A binder for the DUF1878 domain-containing protein from Bacillales faces a chemically mixed site. Across its helices and loops, nonpolar side chains lie beside charged ones and exposed backbone groups. Covering the nonpolar surface tends to strip water from these polar neighbours, at a cost unless the binder supplies new partners.

The target sequence, possibly one domain of the protein, is: MDLIKEVTLLRYQFRLMQSMIQSDEFPFYRFVIDYEFEEEQVNALRKILIAFHDRLTREEVSIFAQNDHLFSKFKLPLDMLYSPQKPNLDEFKLYITKIFYQEFELKYLLLSLKKQCIFVNVCDYLLEQLQISNKV

The starting binder is a nanobody (VHH): QWQLVESGGGLVQAGGSLRLSCTASGFTFSDLDLGWYRQTAGNEREWVAFIFSDGIILYADSVKGRFTISRDNAKNTVYLQMNSLKPEDTAVYYCATYYYPPKSQTLYWGQGTPVTVSS

Residues are numbered sequentially along each chain, not by an antibody scheme. All structures and effects described here come from computation, and none has been measured experimentally. Each variant is built on and compared with the reference, the best design so far. Substitutions are always in the binder.

## Variant 1: K103D

Lys103, in the binder's CDR3 loop, forms a backbone hydrogen bond to target Ser72. Replacing it with aspartate is predicted to boost binding, and K103D enters the reference. Asp103 only grazes target His69 and Ser72, so direct contacts do not explain the gain; the charge reversal may be responsible.

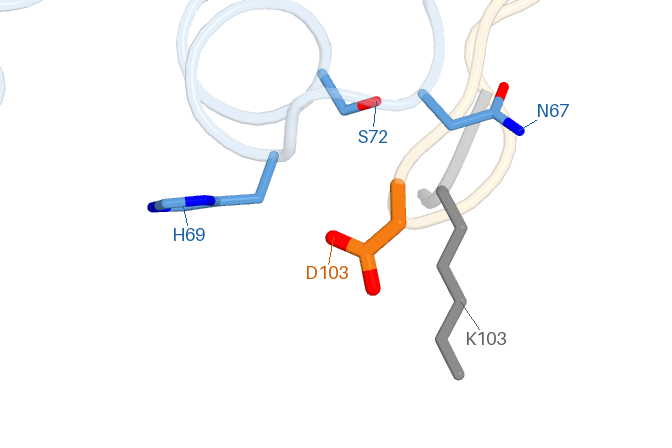
K103D beside target Asn67, His69 and Ser72, with the old side chain gray, the new one orange and target residues blue. These views use one predicted model apiece and draw its polar contacts as dashes; only those that persist from model to model count as bonds in the text.

## Variant 2: Y98W

Binder Tyr98, also in CDR3, rests against target Pro77 and Asp79 and hydrogen-bonds to the Met80 backbone. Tryptophan here is predicted to diminish binding. It touches Pro77 and Met80 without the hydrogen bond, while binder Phe52, Tyr100 and Ser104 lose contacts. The larger ring probably displaces its surroundings.

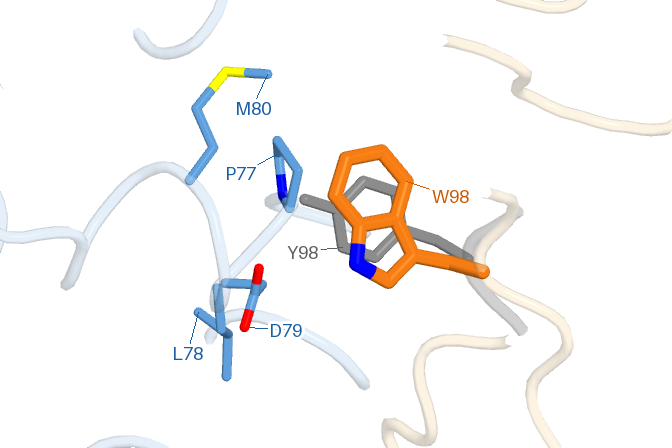
Y98W with target Pro77, Leu78, Asp79 and Met80.

## Variant 3: L34V and Y98W

The same replacement of Tyr98 is paired with valine at Leu34, a CDR1 residue with no stable target contact. Predicted binding is greatly diminished. The complex cannot be modelled reliably, so no new contacts can be assigned. Since Y98W alone costs less, Leu34 may support the binder's own structure.

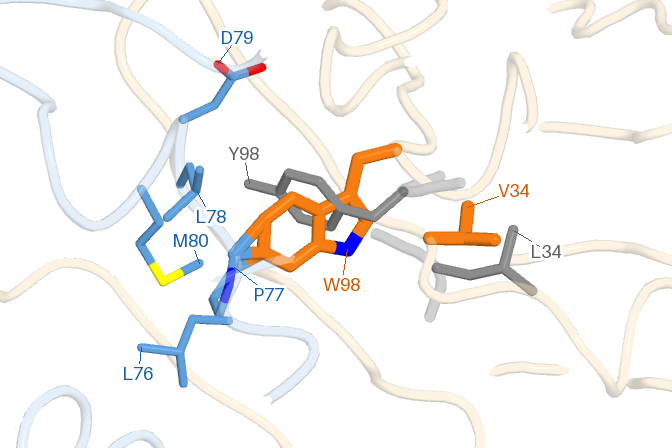
Y98W and L34V, with target residues Leu76 through Met80.

## Variant 4: Y98W and L107S

Here Y98W accompanies serine at Leu107, a CDR3 residue that, like Tyr98, lies against target Asp79. The pair is predicted to diminish binding sharply, and no dependable binding geometry emerges. Altering both neighbours of Asp79 may unsettle the loop, although the effect of L107S itself is not isolated.

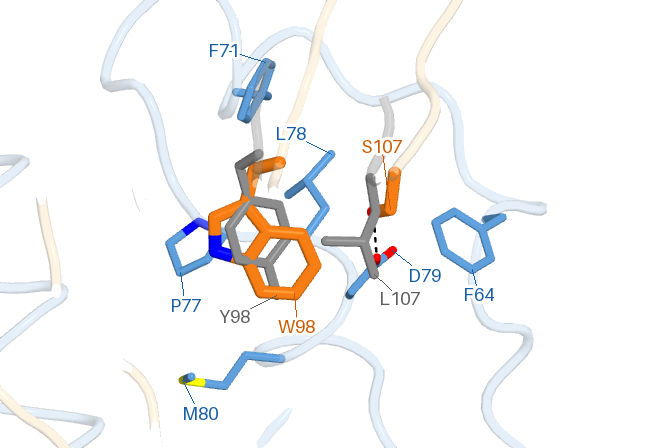
Y98W and L107S, with target Phe64, Phe71 and Pro77 through Met80.

## Variant 5: D103N

Binder Asp103, in marginal contact with target His69 and Ser72, becomes its neutral amide counterpart. The substitution is predicted to diminish binding. Asn103 meets His69 and forms a backbone hydrogen bond to Ser72, while binder Ser104 loses its own. Aspartate thus outperforms both lysine and asparagine, suggesting that negative charge matters more here than direct contact.

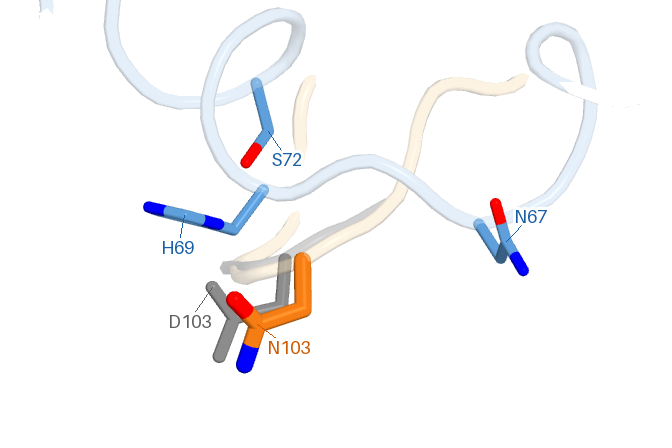
D103N near target Asn67, His69 and Ser72.

## Variant 6: F52Y and S104R

In CDR2, Phe52 contacts target Pro77, Met80, Leu94 and Lys98; in CDR3, the Ser104 backbone bonds to target Ser72. Introducing tyrosine and arginine, respectively, is predicted to diminish binding severely. The binder's placement becomes uncertain. A hydroxyl in a largely nonpolar patch or a bulky cation in the loop could be responsible, and the two cannot be separated.

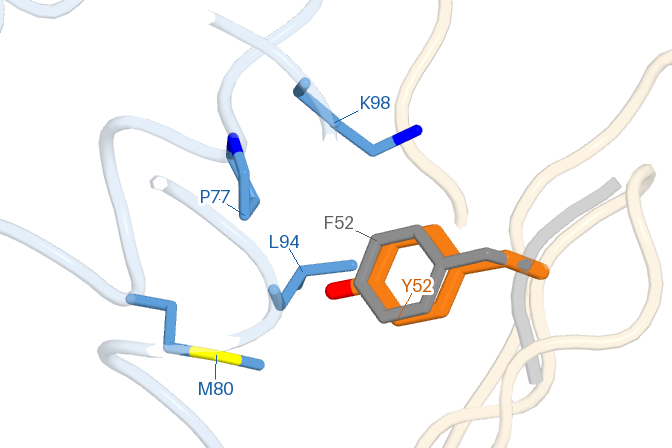
F52Y among target Pro77, Met80, Leu94 and Lys98.

## Variant 7: Q105S

Binder Gln105 hydrogen-bonds to the target backbone at Leu76 and Leu78 and lies along Pro77 and Leu78. Shortening it to serine diminishes predicted binding. Ser105 touches target Phe71 and Leu78 but apparently cannot reach those backbone groups. Binder Ser104 also loses its bond to Ser72, and a new bond from binder Trp47 to target Gln85 does not compensate.

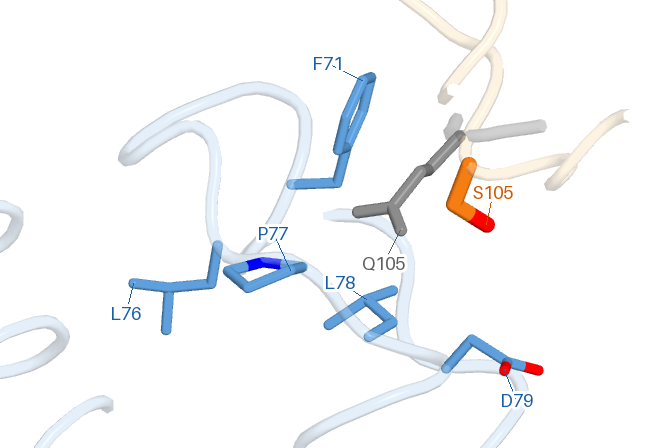
Q105S with target Phe71 and Leu76 through Asp79.

## Variant 8: Y98K

Lysine replaces Tyr98, removing the ring that meets target Pro77 and Asp79 and the bond to the Met80 backbone. This is predicted to diminish binding. Lys98 keeps the Pro77 contact and forms a salt bridge with Asp79, which also gains hydrogen bonds from binder Tyr37 and Gln105. However, Gln105 releases the target Leu76 backbone. Charge pairing seems a poor exchange for the fit of tyrosine.

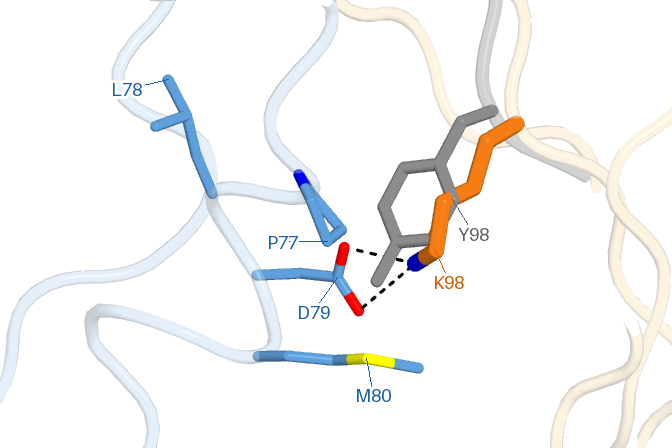
Y98K beside target Pro77, Leu78, Asp79 and Met80.

## Variant 9: I56V and S104Q

Ile56 of CDR2 touches target Leu94 and Thr97, and binder Ser104 bonds through its backbone to target Ser72. With valine and glutamine in their places, binding is predicted to diminish. Val56 retains only Leu94, and Gln104 merely brushes target Asn67. Either lost interaction could account for the decline.

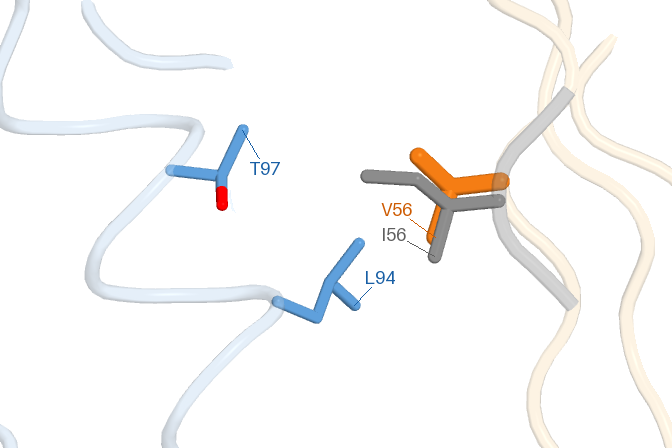
I56V with target Leu94 and Thr97.

## Variant 10: S104Q

Ser104, with its backbone bond to target Ser72, now changes to glutamine alone. Predicted binding is essentially unchanged, and the reference stands. Gln104 skims target Asn67 and Ser72, and binder Tyr59 loses a backbone bond to target Asn88. These losses appear tolerable, which points to I56V, alone or in combination, as the liability in the preceding variant.

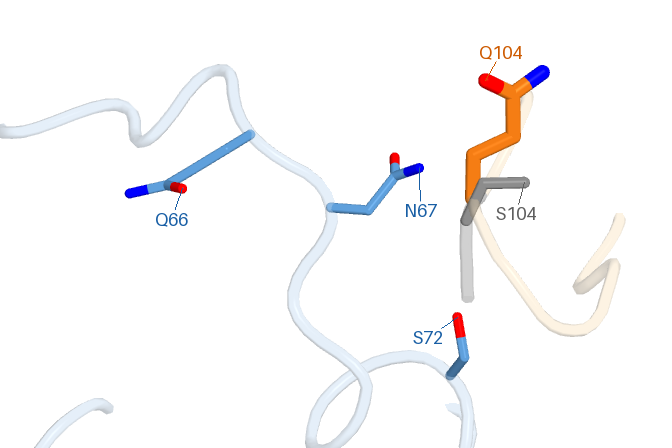
S104Q near target Gln66, Asn67 and Ser72.

## Variant 11: I56S and S104G

The same positions now both shrink: Ile56, against target Leu94 and Thr97, becomes serine, and Ser104, bonded to target Ser72, becomes glycine. Together they are predicted to boost binding, and both are carried forward. Ser56 scarcely reaches Leu94, Gly104 preserves the backbone bond, and binder Trp47 gains a hydrogen bond to target Gln85. Glycine may ease the loop's turn, or serine may suit an exposed edge, but neither can be credited separately.

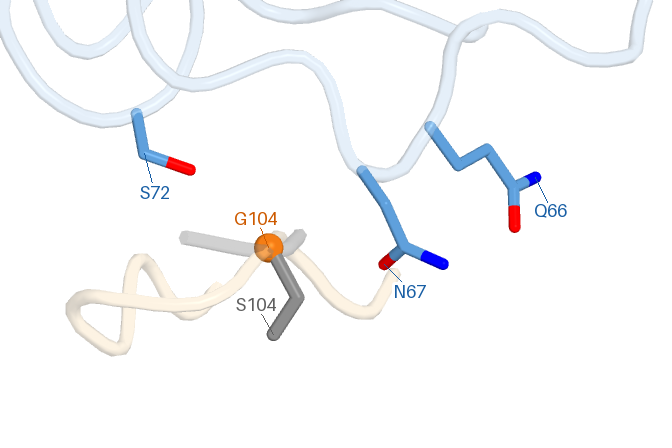
S104G near target Gln66, Asn67 and Ser72.

## Variant 12: Y100I and G104R

Binder Tyr100 lies against target Lys75 and Leu76 and hydrogen-bonds to the Lys75 backbone, while Gly104 bonds to target Ser72. Exchanging them for isoleucine and arginine is predicted to diminish binding. Both bonds disappear, as does the contact of binder Phe52 with target Lys98. Ile100, Gln105 and, faintly, Arg104 now touch target Phe71, suggesting that the loop shifts away from its polar partners.

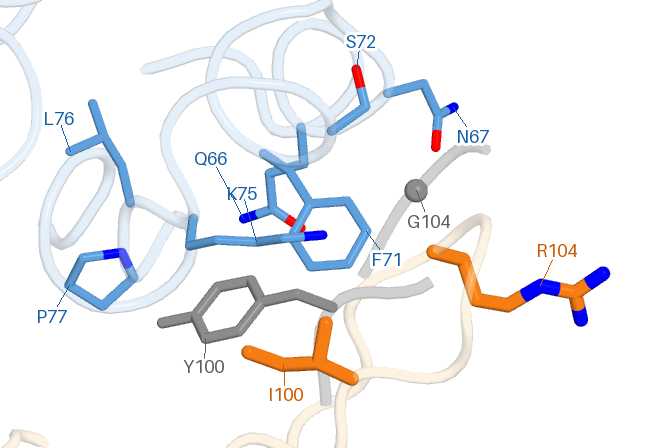
Y100I and G104R, with target residues including Phe71, Ser72, Lys75 and Leu76.

## Variant 13: P101L

Pro101 of CDR3 makes only glancing contact with target Ser72. Leucine leaves predicted binding about the same and is not retained. It is just as peripheral to Ser72, so its larger side chain presumably finds nothing to cover.

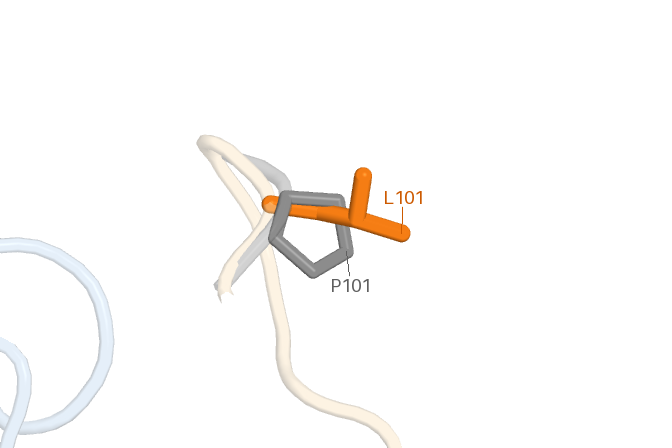
P101L, with no target residue close enough to be drawn.

## Variant 14: F52V

The ring of binder Phe52 spans target Pro77, Met80, Leu94 and Lys98. A valine in its place is predicted to diminish binding. Val52 reaches only Leu94 and Lys98. Binder Phe50 picks up Pro77 and Leu94, but Tyr98 loses its contact with target Asp79 and its bond to Met80. The phenyl ring likely fills space that its neighbours cannot cover without cost.

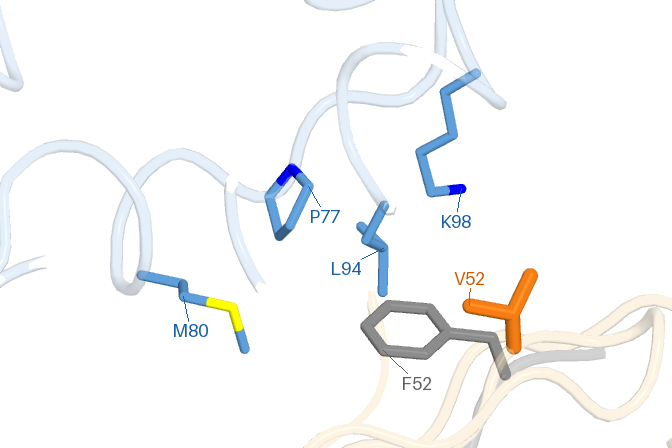
F52V among target Pro77, Met80, Leu94 and Lys98.

## Variant 15: Y100R

Arginine takes the place of Tyr100, which covers target Lys75 and Leu76 and bonds to the Lys75 backbone. The change is predicted to diminish binding greatly. Arg100 still touches Lys75 but lacks the hydrogen bond; binder Gly104 also loses target Ser72, and Gln105 loses target Pro77. Removing the ring may loosen the loop, with repulsion from Lys75 plausibly adding to the penalty.

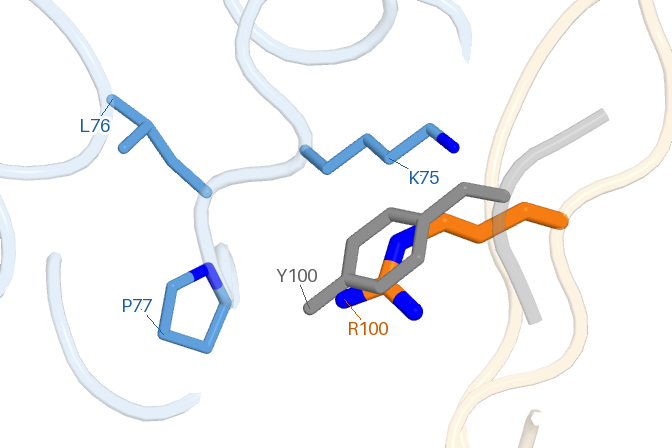
Y100R beside target Lys75, Leu76 and Pro77.

## Variant 16: L107S

Binder Leu107 presents a hydrocarbon side chain to target Asp79. Serine, this time with Tyr98 intact, is predicted to boost binding and joins the reference. Ser107 hydrogen-bonds to Asp79, probably giving the carboxylate a more suitable partner. Elsewhere, binder Tyr37 bonds to the target Met80 backbone, Trp47 reaches target Glu91, and Tyr98 shifts its packing from Asp79 to Met80, while some contacts with target Gln85 lapse. The poor showing of this substitution alongside Y98W was therefore a misleading guide to its value here.

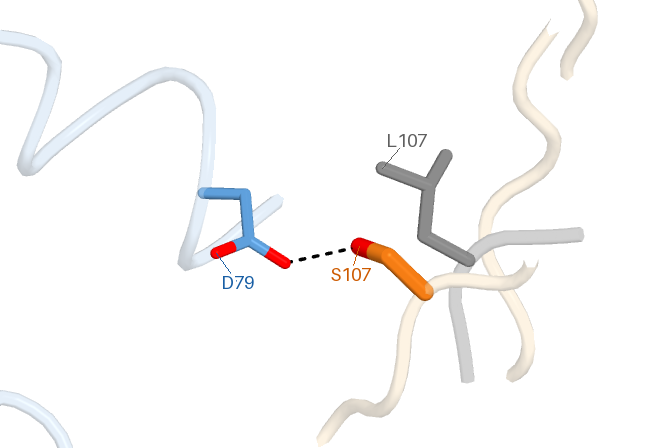
L107S with target Asp79.

## Variant 17: P101L

In the updated reference, Pro101 forms a backbone hydrogen bond to target Ser72. Leucine is now predicted to diminish binding. It keeps that bond, but binder Tyr100 loses Ser72 and Gln105 loses target Pro77. Other contacts form, including a Gln105 bond to the target Leu76 backbone, so the contacts give no clear explanation. Proline's rigidity may matter more once this position engages the target.

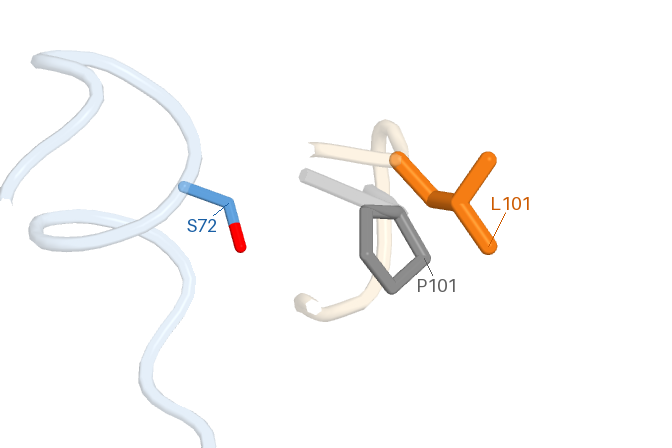
P101L beside target Ser72.

## Variant 18: Y98W

Binder Tyr98 now sits against target Pro77 and Met80. In this setting, tryptophan is predicted to diminish binding by a wide margin. Trp98 touches the same residues, yet binder Trp47 parts from target Glu91 and binder Trp109 from target Asp79. As before, the extra bulk seems to disturb the wider interface.

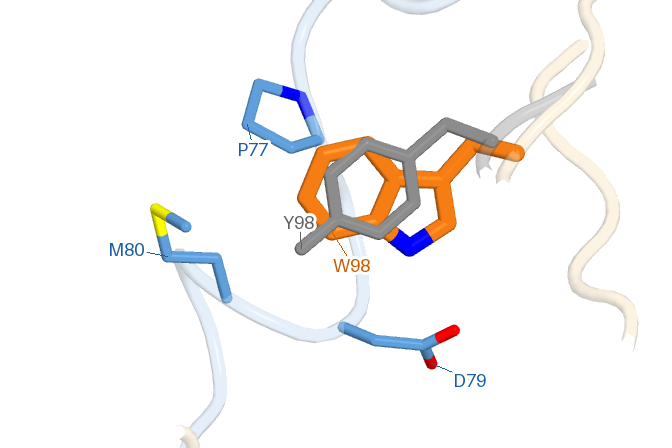
Y98W with target Pro77, Asp79 and Met80.

## What the predictions favor

The best design is variant 16, which carries I56S, K103D, S104G and L107S. Together these are predicted to boost binding greatly over the starting nanobody, and the interface is modelled with confidence.

Its sequence is: QWQLVESGGGLVQAGGSLRLSCTASGFTFSDLDLGWYRQTAGNEREWVAFIFSDGSILYADSVKGRFTISRDNAKNTVYLQMNSLKPEDTAVYYCATYYYPPDGQTSYWGQGTPVTVSS

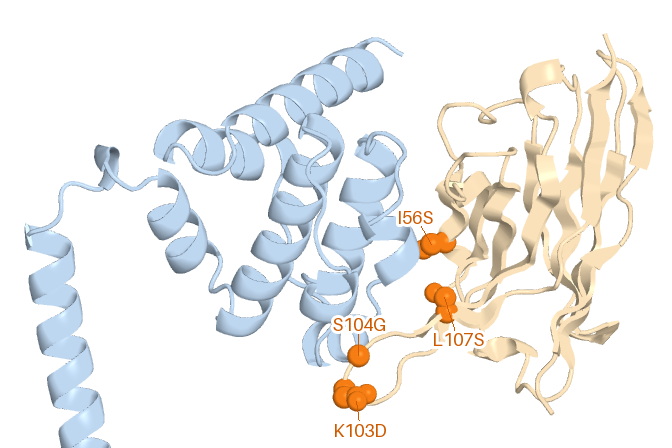
The final complex, with the target pale blue, the binder pale orange and side chains that differ from the start as orange spheres.

The predictions favor a nonpolar, largely aromatic core around target Met80, supplied by binder Trp47, Phe50, Phe52, Leu58 and Tyr98. Phenylalanine at 52 and tyrosine at 98 outperform the alternatives tried. Framework residues add polar links, from Tyr37 to the target Met80 backbone, Asp61 to target Asn88 and Lys64 to target Asp90, although no substitution tests these.

In CDR3, the preferred residues satisfy the target's polar groups: Tyr100 and Gln105 reach its backbone, and a small hydroxyl side chain at 107 pairs with its Asp79. Near target Ser72, the models favor proline at binder position 101 and an acidic residue at 103. Glycine at 104 and serine at 56 are supported only as a pair.

The predictions argue against tryptophan or lysine at binder position 98, shorter side chains at 52 or 105, and arginine at 100. Arginine at 104 is suspect, though never tested alone. Overall, they favor side chains that fit locally while leaving the surrounding aromatic packing and backbone hydrogen bonds in place.